# Shaping a minibinder for an ArsR-type helix-turn-helix protein

An arginine on a loop marks one side of the binding site on our target, an HTH arsR-type domain-containing protein from Pseudomonadota. Nearby strands and helices supply a mix of nonpolar and polar side chains.

The target sequence: MRADTAAAGFAAMGSEARLSVLRTLVRAGEEGLIVGHIQARTGIAPSTLNHHLRSLSEAGLIIQERDGRSVINRANYVQLEALAGFILSECCADAESKAVTHG

The starting binder, 83 residues long: GLSEKEREEVLEILLERLENYEGGEDHIFDFFKEQLEELLPGDEVAYYDFYFIFSMADGKAEDFDISKIADLIREAYDEYYNQ

Structure prediction before any mutation:
Amino acid sequence: MRADTAAAGFAAMGSEARLSVLRTLVRAGEEGLIVGHIQARTGIAPSTLNHHLRSLSEAGLIIQERDGRSVINRANYVQLEALAGFILSECCADAESKAVTHG
Amino acid sequence: GLSEKEREEVLEILLERLENYEGGEDHIFDFFKEQLEELLPGDEVAYYDFYFIFSMADGKAEDFDISKIADLIREAYDEYYNQ
């Protein structure tokens, strides 16, 4: 994952309101939610919710897919796992270390 | 972004075009997107506002009835901008 992609993802999560929306979708699982259900669970006004969903979608943290007539919103679990992995990647790489020997 | 008057004009044009829609249930969303792209070229803010408004209305529709969908879009529009 590129650093600029990771930065955009974390920036999109850097709002309590947007994080609340994202976690609502994470809890819903792969089935996802239509916007009416997200609004009901979060209590966020429609126009504000739309801005949050757009920000999360542009950062790749949610996926919006058409299912028949409806649009379903889902957390992008693969991307969320990649963001967590980015933070922890190369853990301790520059830390001074002893030679790894078993002797 | 659009002024209040401008977005109301877009809504009225969109609803008029929807009343003449003759496609099927599976294509109404694509039709709606095409109309928004025509009516709001280069205005991403207004495009996503109307896209969301349609999604609100569509989630409330029990069956495929153009007149009822149009009514739901108007209701969703009012809710969206009523803050």
């Amino acid at each position: 994952m590129r650093a600029d992609t990771a930065a955009a993802g974390f920036a999109a999560m850097g709002s309590e309101a947007r994080l609340s929306v994202l976690r609502t979708l994470v809890r819903a699982g792969e089935e996802g939610l239509i916007v009416g259900h997200i609004q009901a669970r979060t209590g966020i006004a429609p126009s504000t919710l739309n801005h949050h969903l757009r920000s999360l979608s542009e950062a790749g943290l949610i996926i919006q897919e058409r299912d028949g007539r409806s649009v379903i919103n889902r957390a992008n679990y693969v991307q969320l796992e990649a963001l967590a992995g980015f933070i922890l990647s190369e853990c301790c790489a520059d830390a001074e270390s002893k030679a790894v020997t078993h002797g | 972004g659009l002024s209040e008057k401008e977005r109301e004009e877009v809504l009225e044009i969109l609803l008029e075009r929807l009343e003449n829609y003759e496609g099927g249930e599976d294509h109404i969303f694509d039709f709606f997107k095409e109309q928004l792209e025509e009516l709001l070229p280069g205005d991403e803010v207004a495009y996503y506002d109307f896209y969301f408004i349609f999604s609100m209305a569509d989630g409330k529709a029990e069956d495929f009835d153009i007149s009822k969908i149009a009514d739901l879009i108007r209701e969703a529009y009012d809710e969206y901008y009523n803050q």

All structures and binding effects here are computed estimates, and confirming them would take experiments.

## 1. What does G59->E/D63->E do to the starting binder?

This mutant is predicted to bind more tightly. In the binder's third helix, G59 only grazes the target's I34, whereas E59 packs against I34 and V35 and hydrogen-bonds to the backbone of V35 and G36. A carboxylate is a natural partner for exposed backbone NH groups.

Binder position 63 stays at the fringe of the target's loop arginine, R69, which gains packing from binder F29 and loses a backbone hydrogen bond with binder A61. The contacts point to E59, though this mutant cannot separate the mutations. Both are kept in the current lead.

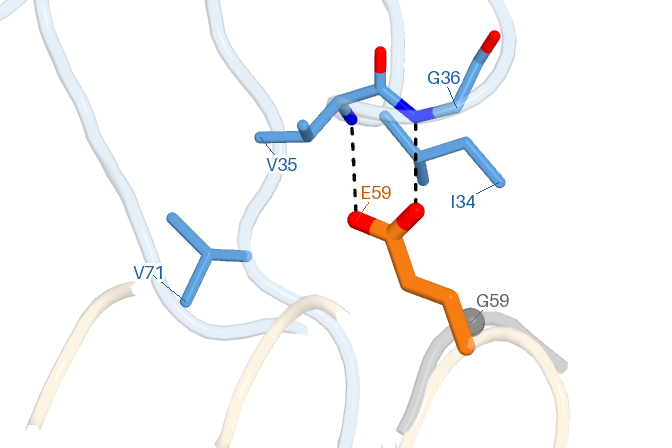
G59->E beside target I34, V35, G36 and V71, with the old side chain gray, the new one orange and target residues blue. Dashes in these pictures mark polar contacts in a single prediction; the text counts only contacts that most of the models share.

## 2. How does E63->A compare?

Predicted binding is about the same. Glutamate and alanine in this binder loop both just brush target R69, so there seems little to lose. E63 stays.

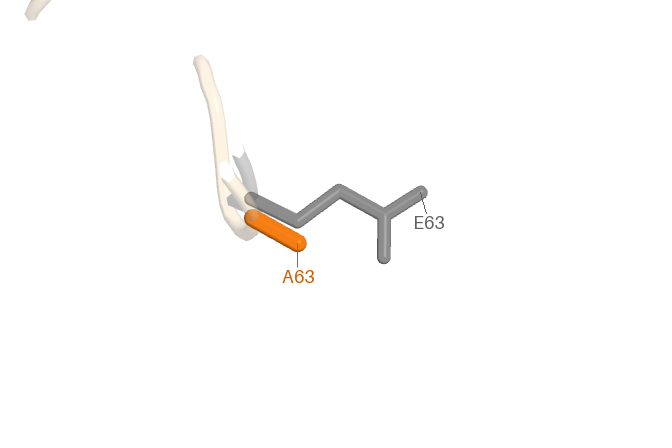
E63->A, with no target residue near enough to draw.

## 3. What happens with E25->D/Y80->V?

The predicted effect is strongly negative. In the current lead, binder E25 forms a salt bridge from a loop to target R69. Y80, in the binder's fourth helix, lies against target P46, S47 and N50 and hydrogen-bonds to N50.

The mutant cannot be placed reliably on the target. Its shorter side chains may fail to reach their partners, but either mutation could be responsible, and neither is kept.

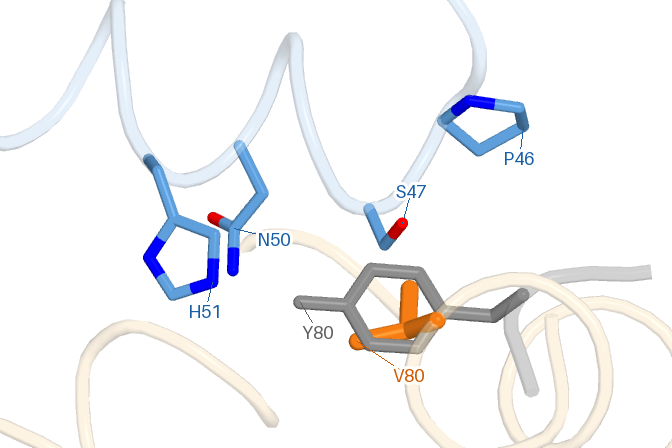
Y80->V beside target P46, S47, N50 and H51.

## 4. Does Y48->D change anything?

By the score, hardly anything. Y48, in the binder's third helix, rests against target R54 and makes a backbone hydrogen bond with N50. Aspartate still engages both and adds a salt bridge to R54. That bridge may simply compensate for the lost ring, and the current lead retains tyrosine.

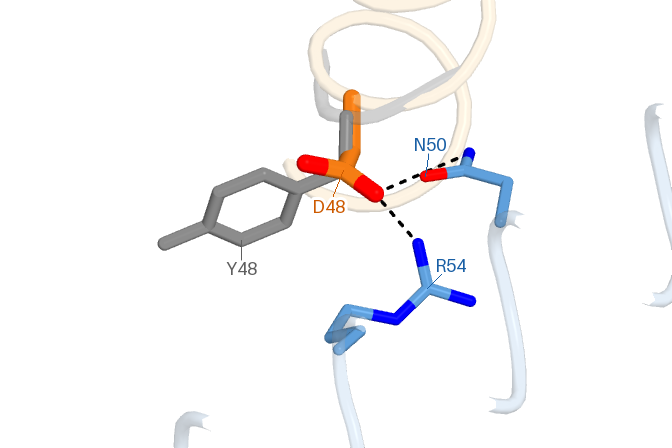
Y48->D beside target N50 and R54.

## 5. What is the effect of E44->G?

The predicted effect is neutral. E44, also in the binder's third helix, forms a salt bridge with target R54 in the starting model but only skims it in the current lead, as does glycine. The pairing appears dispensable, though E44 remains.

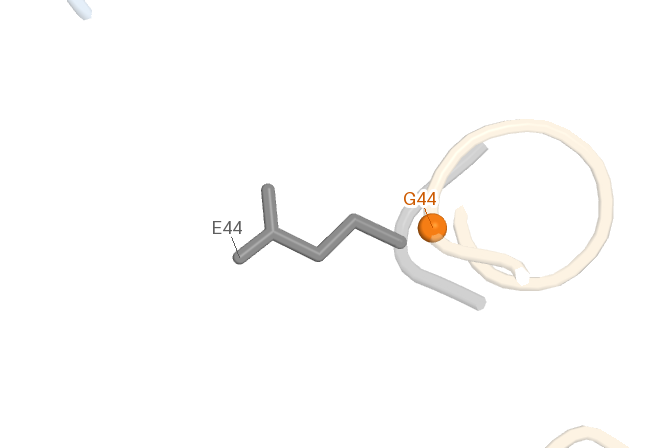
E44->G, with no target residue within drawing distance.

## 6. And what about E44->K?

This mutant also performs about as well as the current lead in silico. Reversing the charge might be expected to repel target R54, but lysine makes no lasting target contact, perhaps because it can turn toward solvent. It is not carried forward.

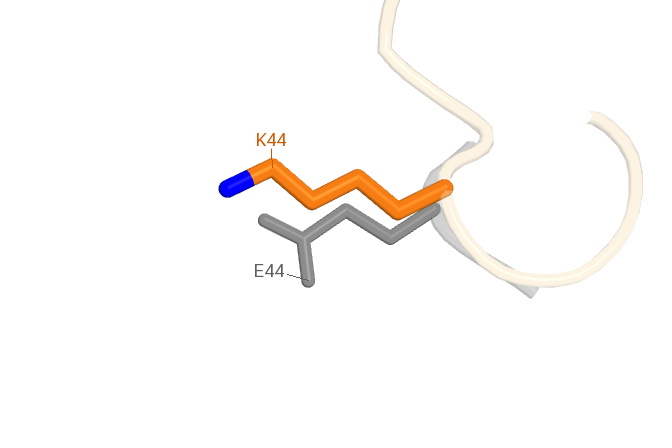
E44->K, with no target residue close enough to show.

## 7. How does D58->M fare?

It is predicted to improve binding. D58, in the binder's third helix, packs against target R69 and forms a salt bridge with it. Methionine keeps the packing without the charge, and binder A61 regains its backbone hydrogen bond to R69.

One possible reason is that aspartate holds its charge close to the helix, where shedding water or accommodating R69 is awkward. M58 joins the current lead.

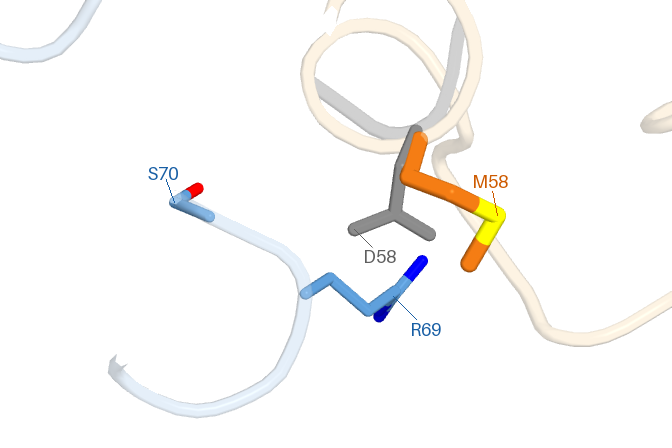
D58->M beside target R69 and S70.

## 8. What comes of F64->S?

Predicted binding holds steady. Neither the large ring nor the small serine in this binder loop does more than graze target R69. Binder F29 picks up contact with target V71 to no evident advantage, and F64 stays.

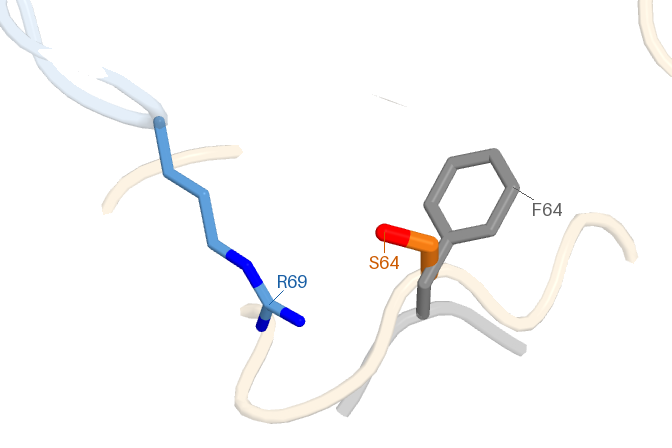
F64->S near target R69.

## 9. What difference does S55->I make?

The mutant outperforms the current lead in silico. S55, in the binder's third helix, scarcely reaches V71 on a target strand. Isoleucine packs against it, and so does binder F29.

A branched hydrocarbon suits valine's nonpolar surface. Since the same F29 contact brings no gain in the previous mutant, isoleucine's own packing is the likelier explanation. I55 is carried forward.

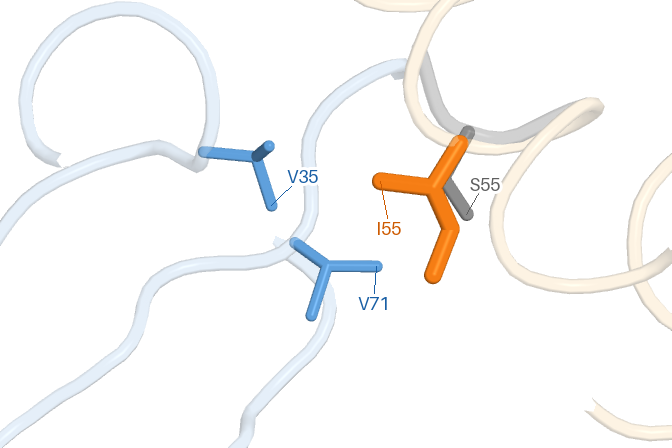
S55->I beside target V35 and V71.

## 10. Where does F52->D/Y80->R land?

It is far inferior by the score. F52, in the binder's third helix, nestles among target V35, P46, L49 and N50, while binder Y80 covers the adjoining surface.

The mutant has no dependable modelled pose. Putting charges on this largely nonpolar patch is probably costly, although the loss cannot be assigned to either mutation alone. Both aromatic residues stay.

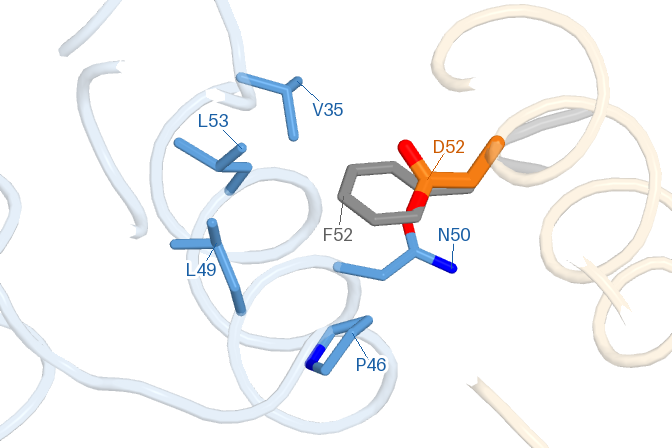
F52->D, with the mutant laid onto the earlier pose, beside target V35, P46, L49, N50 and L53.

## 11. Does M58->E shift the prediction?

Not appreciably. Glutamate preserves the packing against target R69 and restores a salt bridge, yet only matches methionine. Negative charge is evidently tolerated here, which suggests that aspartate's drawback involves its short reach. The current lead keeps M58.

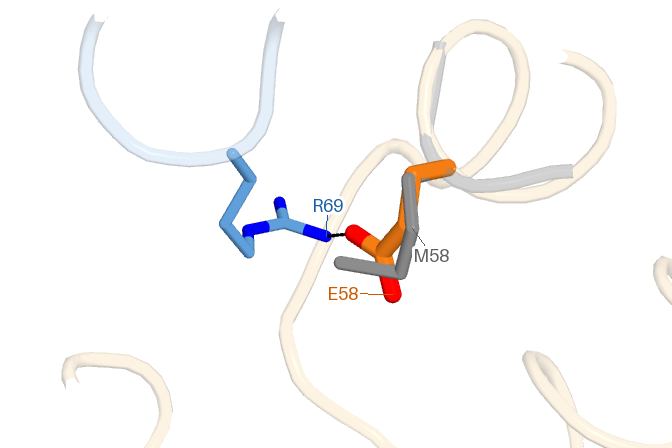
M58->E beside target R69.

## 12. What follows from E59->V/E62->Q?

This mutant is predicted to bind much more weakly, and no convincing bound arrangement emerges. Valine's side chain cannot reproduce the hydrogen bonds from binder E59 to the backbone of target V35 and G36. E62, in a binder loop, has only a glancing contact with target R69. Suspicion therefore falls on position 59, though the pair alone cannot settle it. Both mutations are dropped.

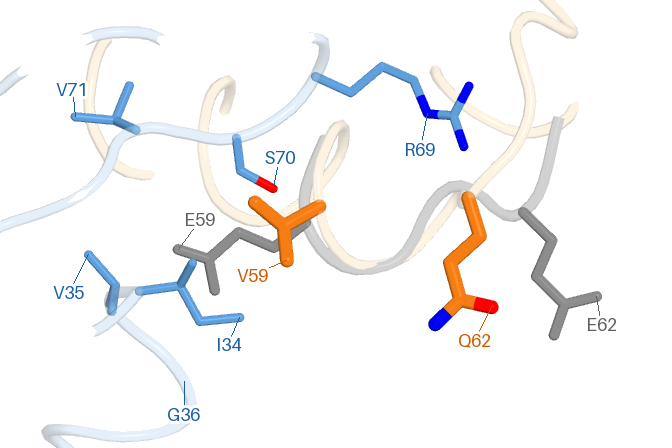
E59->V/E62->Q laid onto the earlier pose, with target I34, V35, G36, R69, S70 and V71.

## 13. What does E59->V do alone?

It underperforms by a wide margin in silico, so this mutation is enough for a large loss. The hydrogen bonds to target V35 and G36 disappear, and the binder adopts a different pose, with V59 against target F10 and A84. E59, which is retained, seems to help fix where the binder sits.

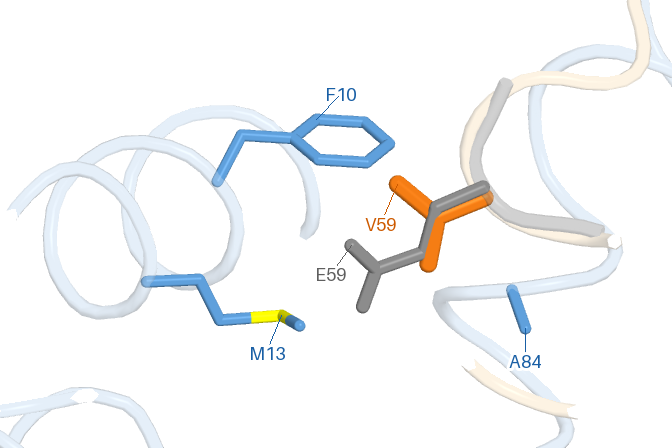
E59->V, with the old binder laid onto the new pose, near target F10, M13 and A84.

## 14. How does E59->K perform?

It is predicted to impair binding severely, leaving the binder without a reliable placement. Lysine has length, but it cannot accept hydrogen bonds from the target backbone. Together with the valine result, this suggests that the position needs an acceptor, and glutamate stays.

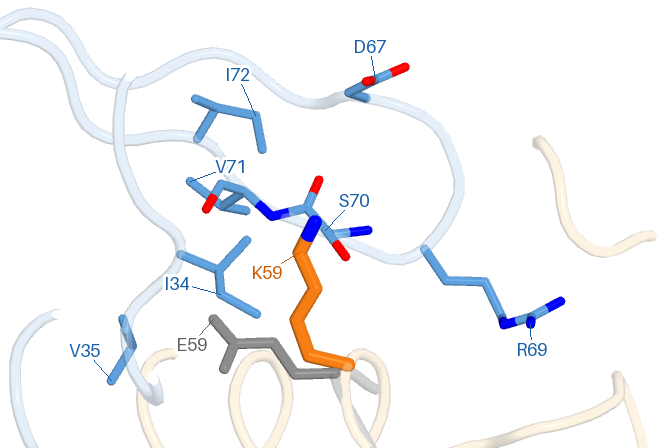
E59->K laid onto the earlier pose, with target residues including I34, V35, R69 and V71.

## 15. What does M58->Q bring?

The predicted effect is negligible. Glutamine makes only slight contact with target R69, while binder D30 gains a salt bridge to target R66. Methionine, glutamate and glutamine thus perform alike despite different contacts, so replacing aspartate may matter more than any particular interaction. M58 remains.

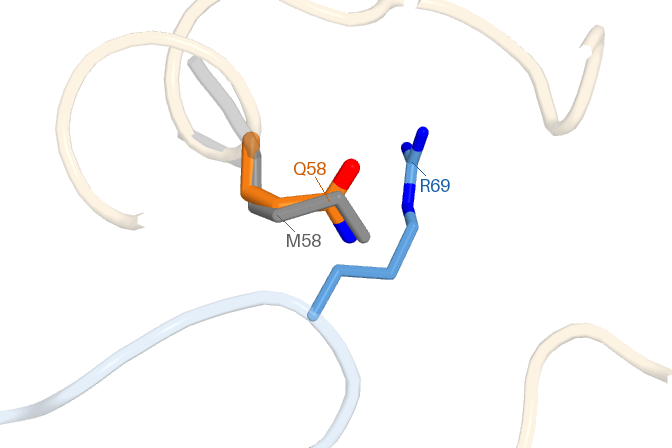
M58->Q beside target R69.

## 16. How does E63->T turn out?

It is roughly level with the current lead by the score. Like glutamate and alanine, threonine in this binder loop hardly reaches target R69, and it is not adopted.

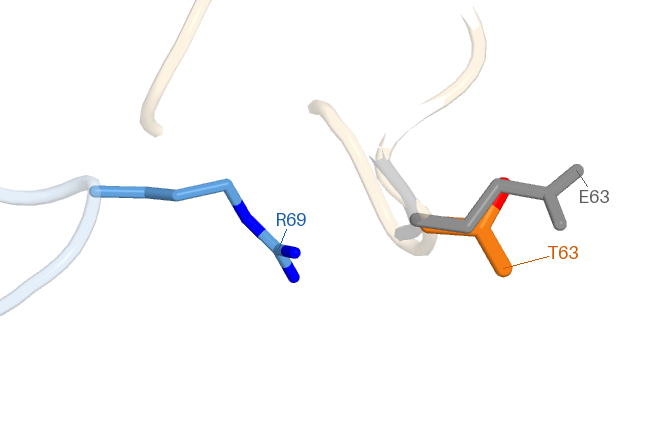
E63->T near target R69.

## What does this target want from a binder?

The best design overall is mutant 9, which carries S55->I/D58->M/G59->E/D63->E. It is predicted to bind far more tightly than the start, with a confidently modelled interface.

Its sequence: GLSEKEREEVLEILLERLENYEGGEDHIFDFFKEQLEELLPGDEVAYYDFYFIFIMAMEKAEEFDISKIADLIREAYDEYYNQ

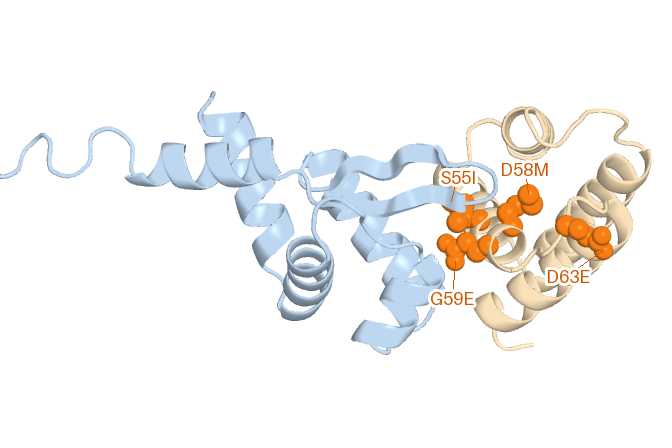
The final complex, with the target pale blue, the binder pale orange and side chains that differ from the start as orange spheres.

The predictions favor an interface centered on the binder's third helix. Glutamate at 59 meets the backbone of target V35 and G36, and isoleucine at 55 covers target V71. At 58 they favor something longer than aspartate, whether charged or neutral.

They also favor keeping the binder's aromatic F52 and Y80 around target P46 and N50, and its acidic E25 at target R69, although that evidence comes from paired mutations. Binder F29 lies against target R66, R69 and V71 but is never varied.

Binder positions 44, 48, 63 and 64 tolerate the substitutions tried, and an extra salt bridge brings no automatic predicted gain. The changes to avoid are valine or lysine at 59, shortening residues 25 and 80 together, and replacing the rings at both 52 and 80 with charged side chains.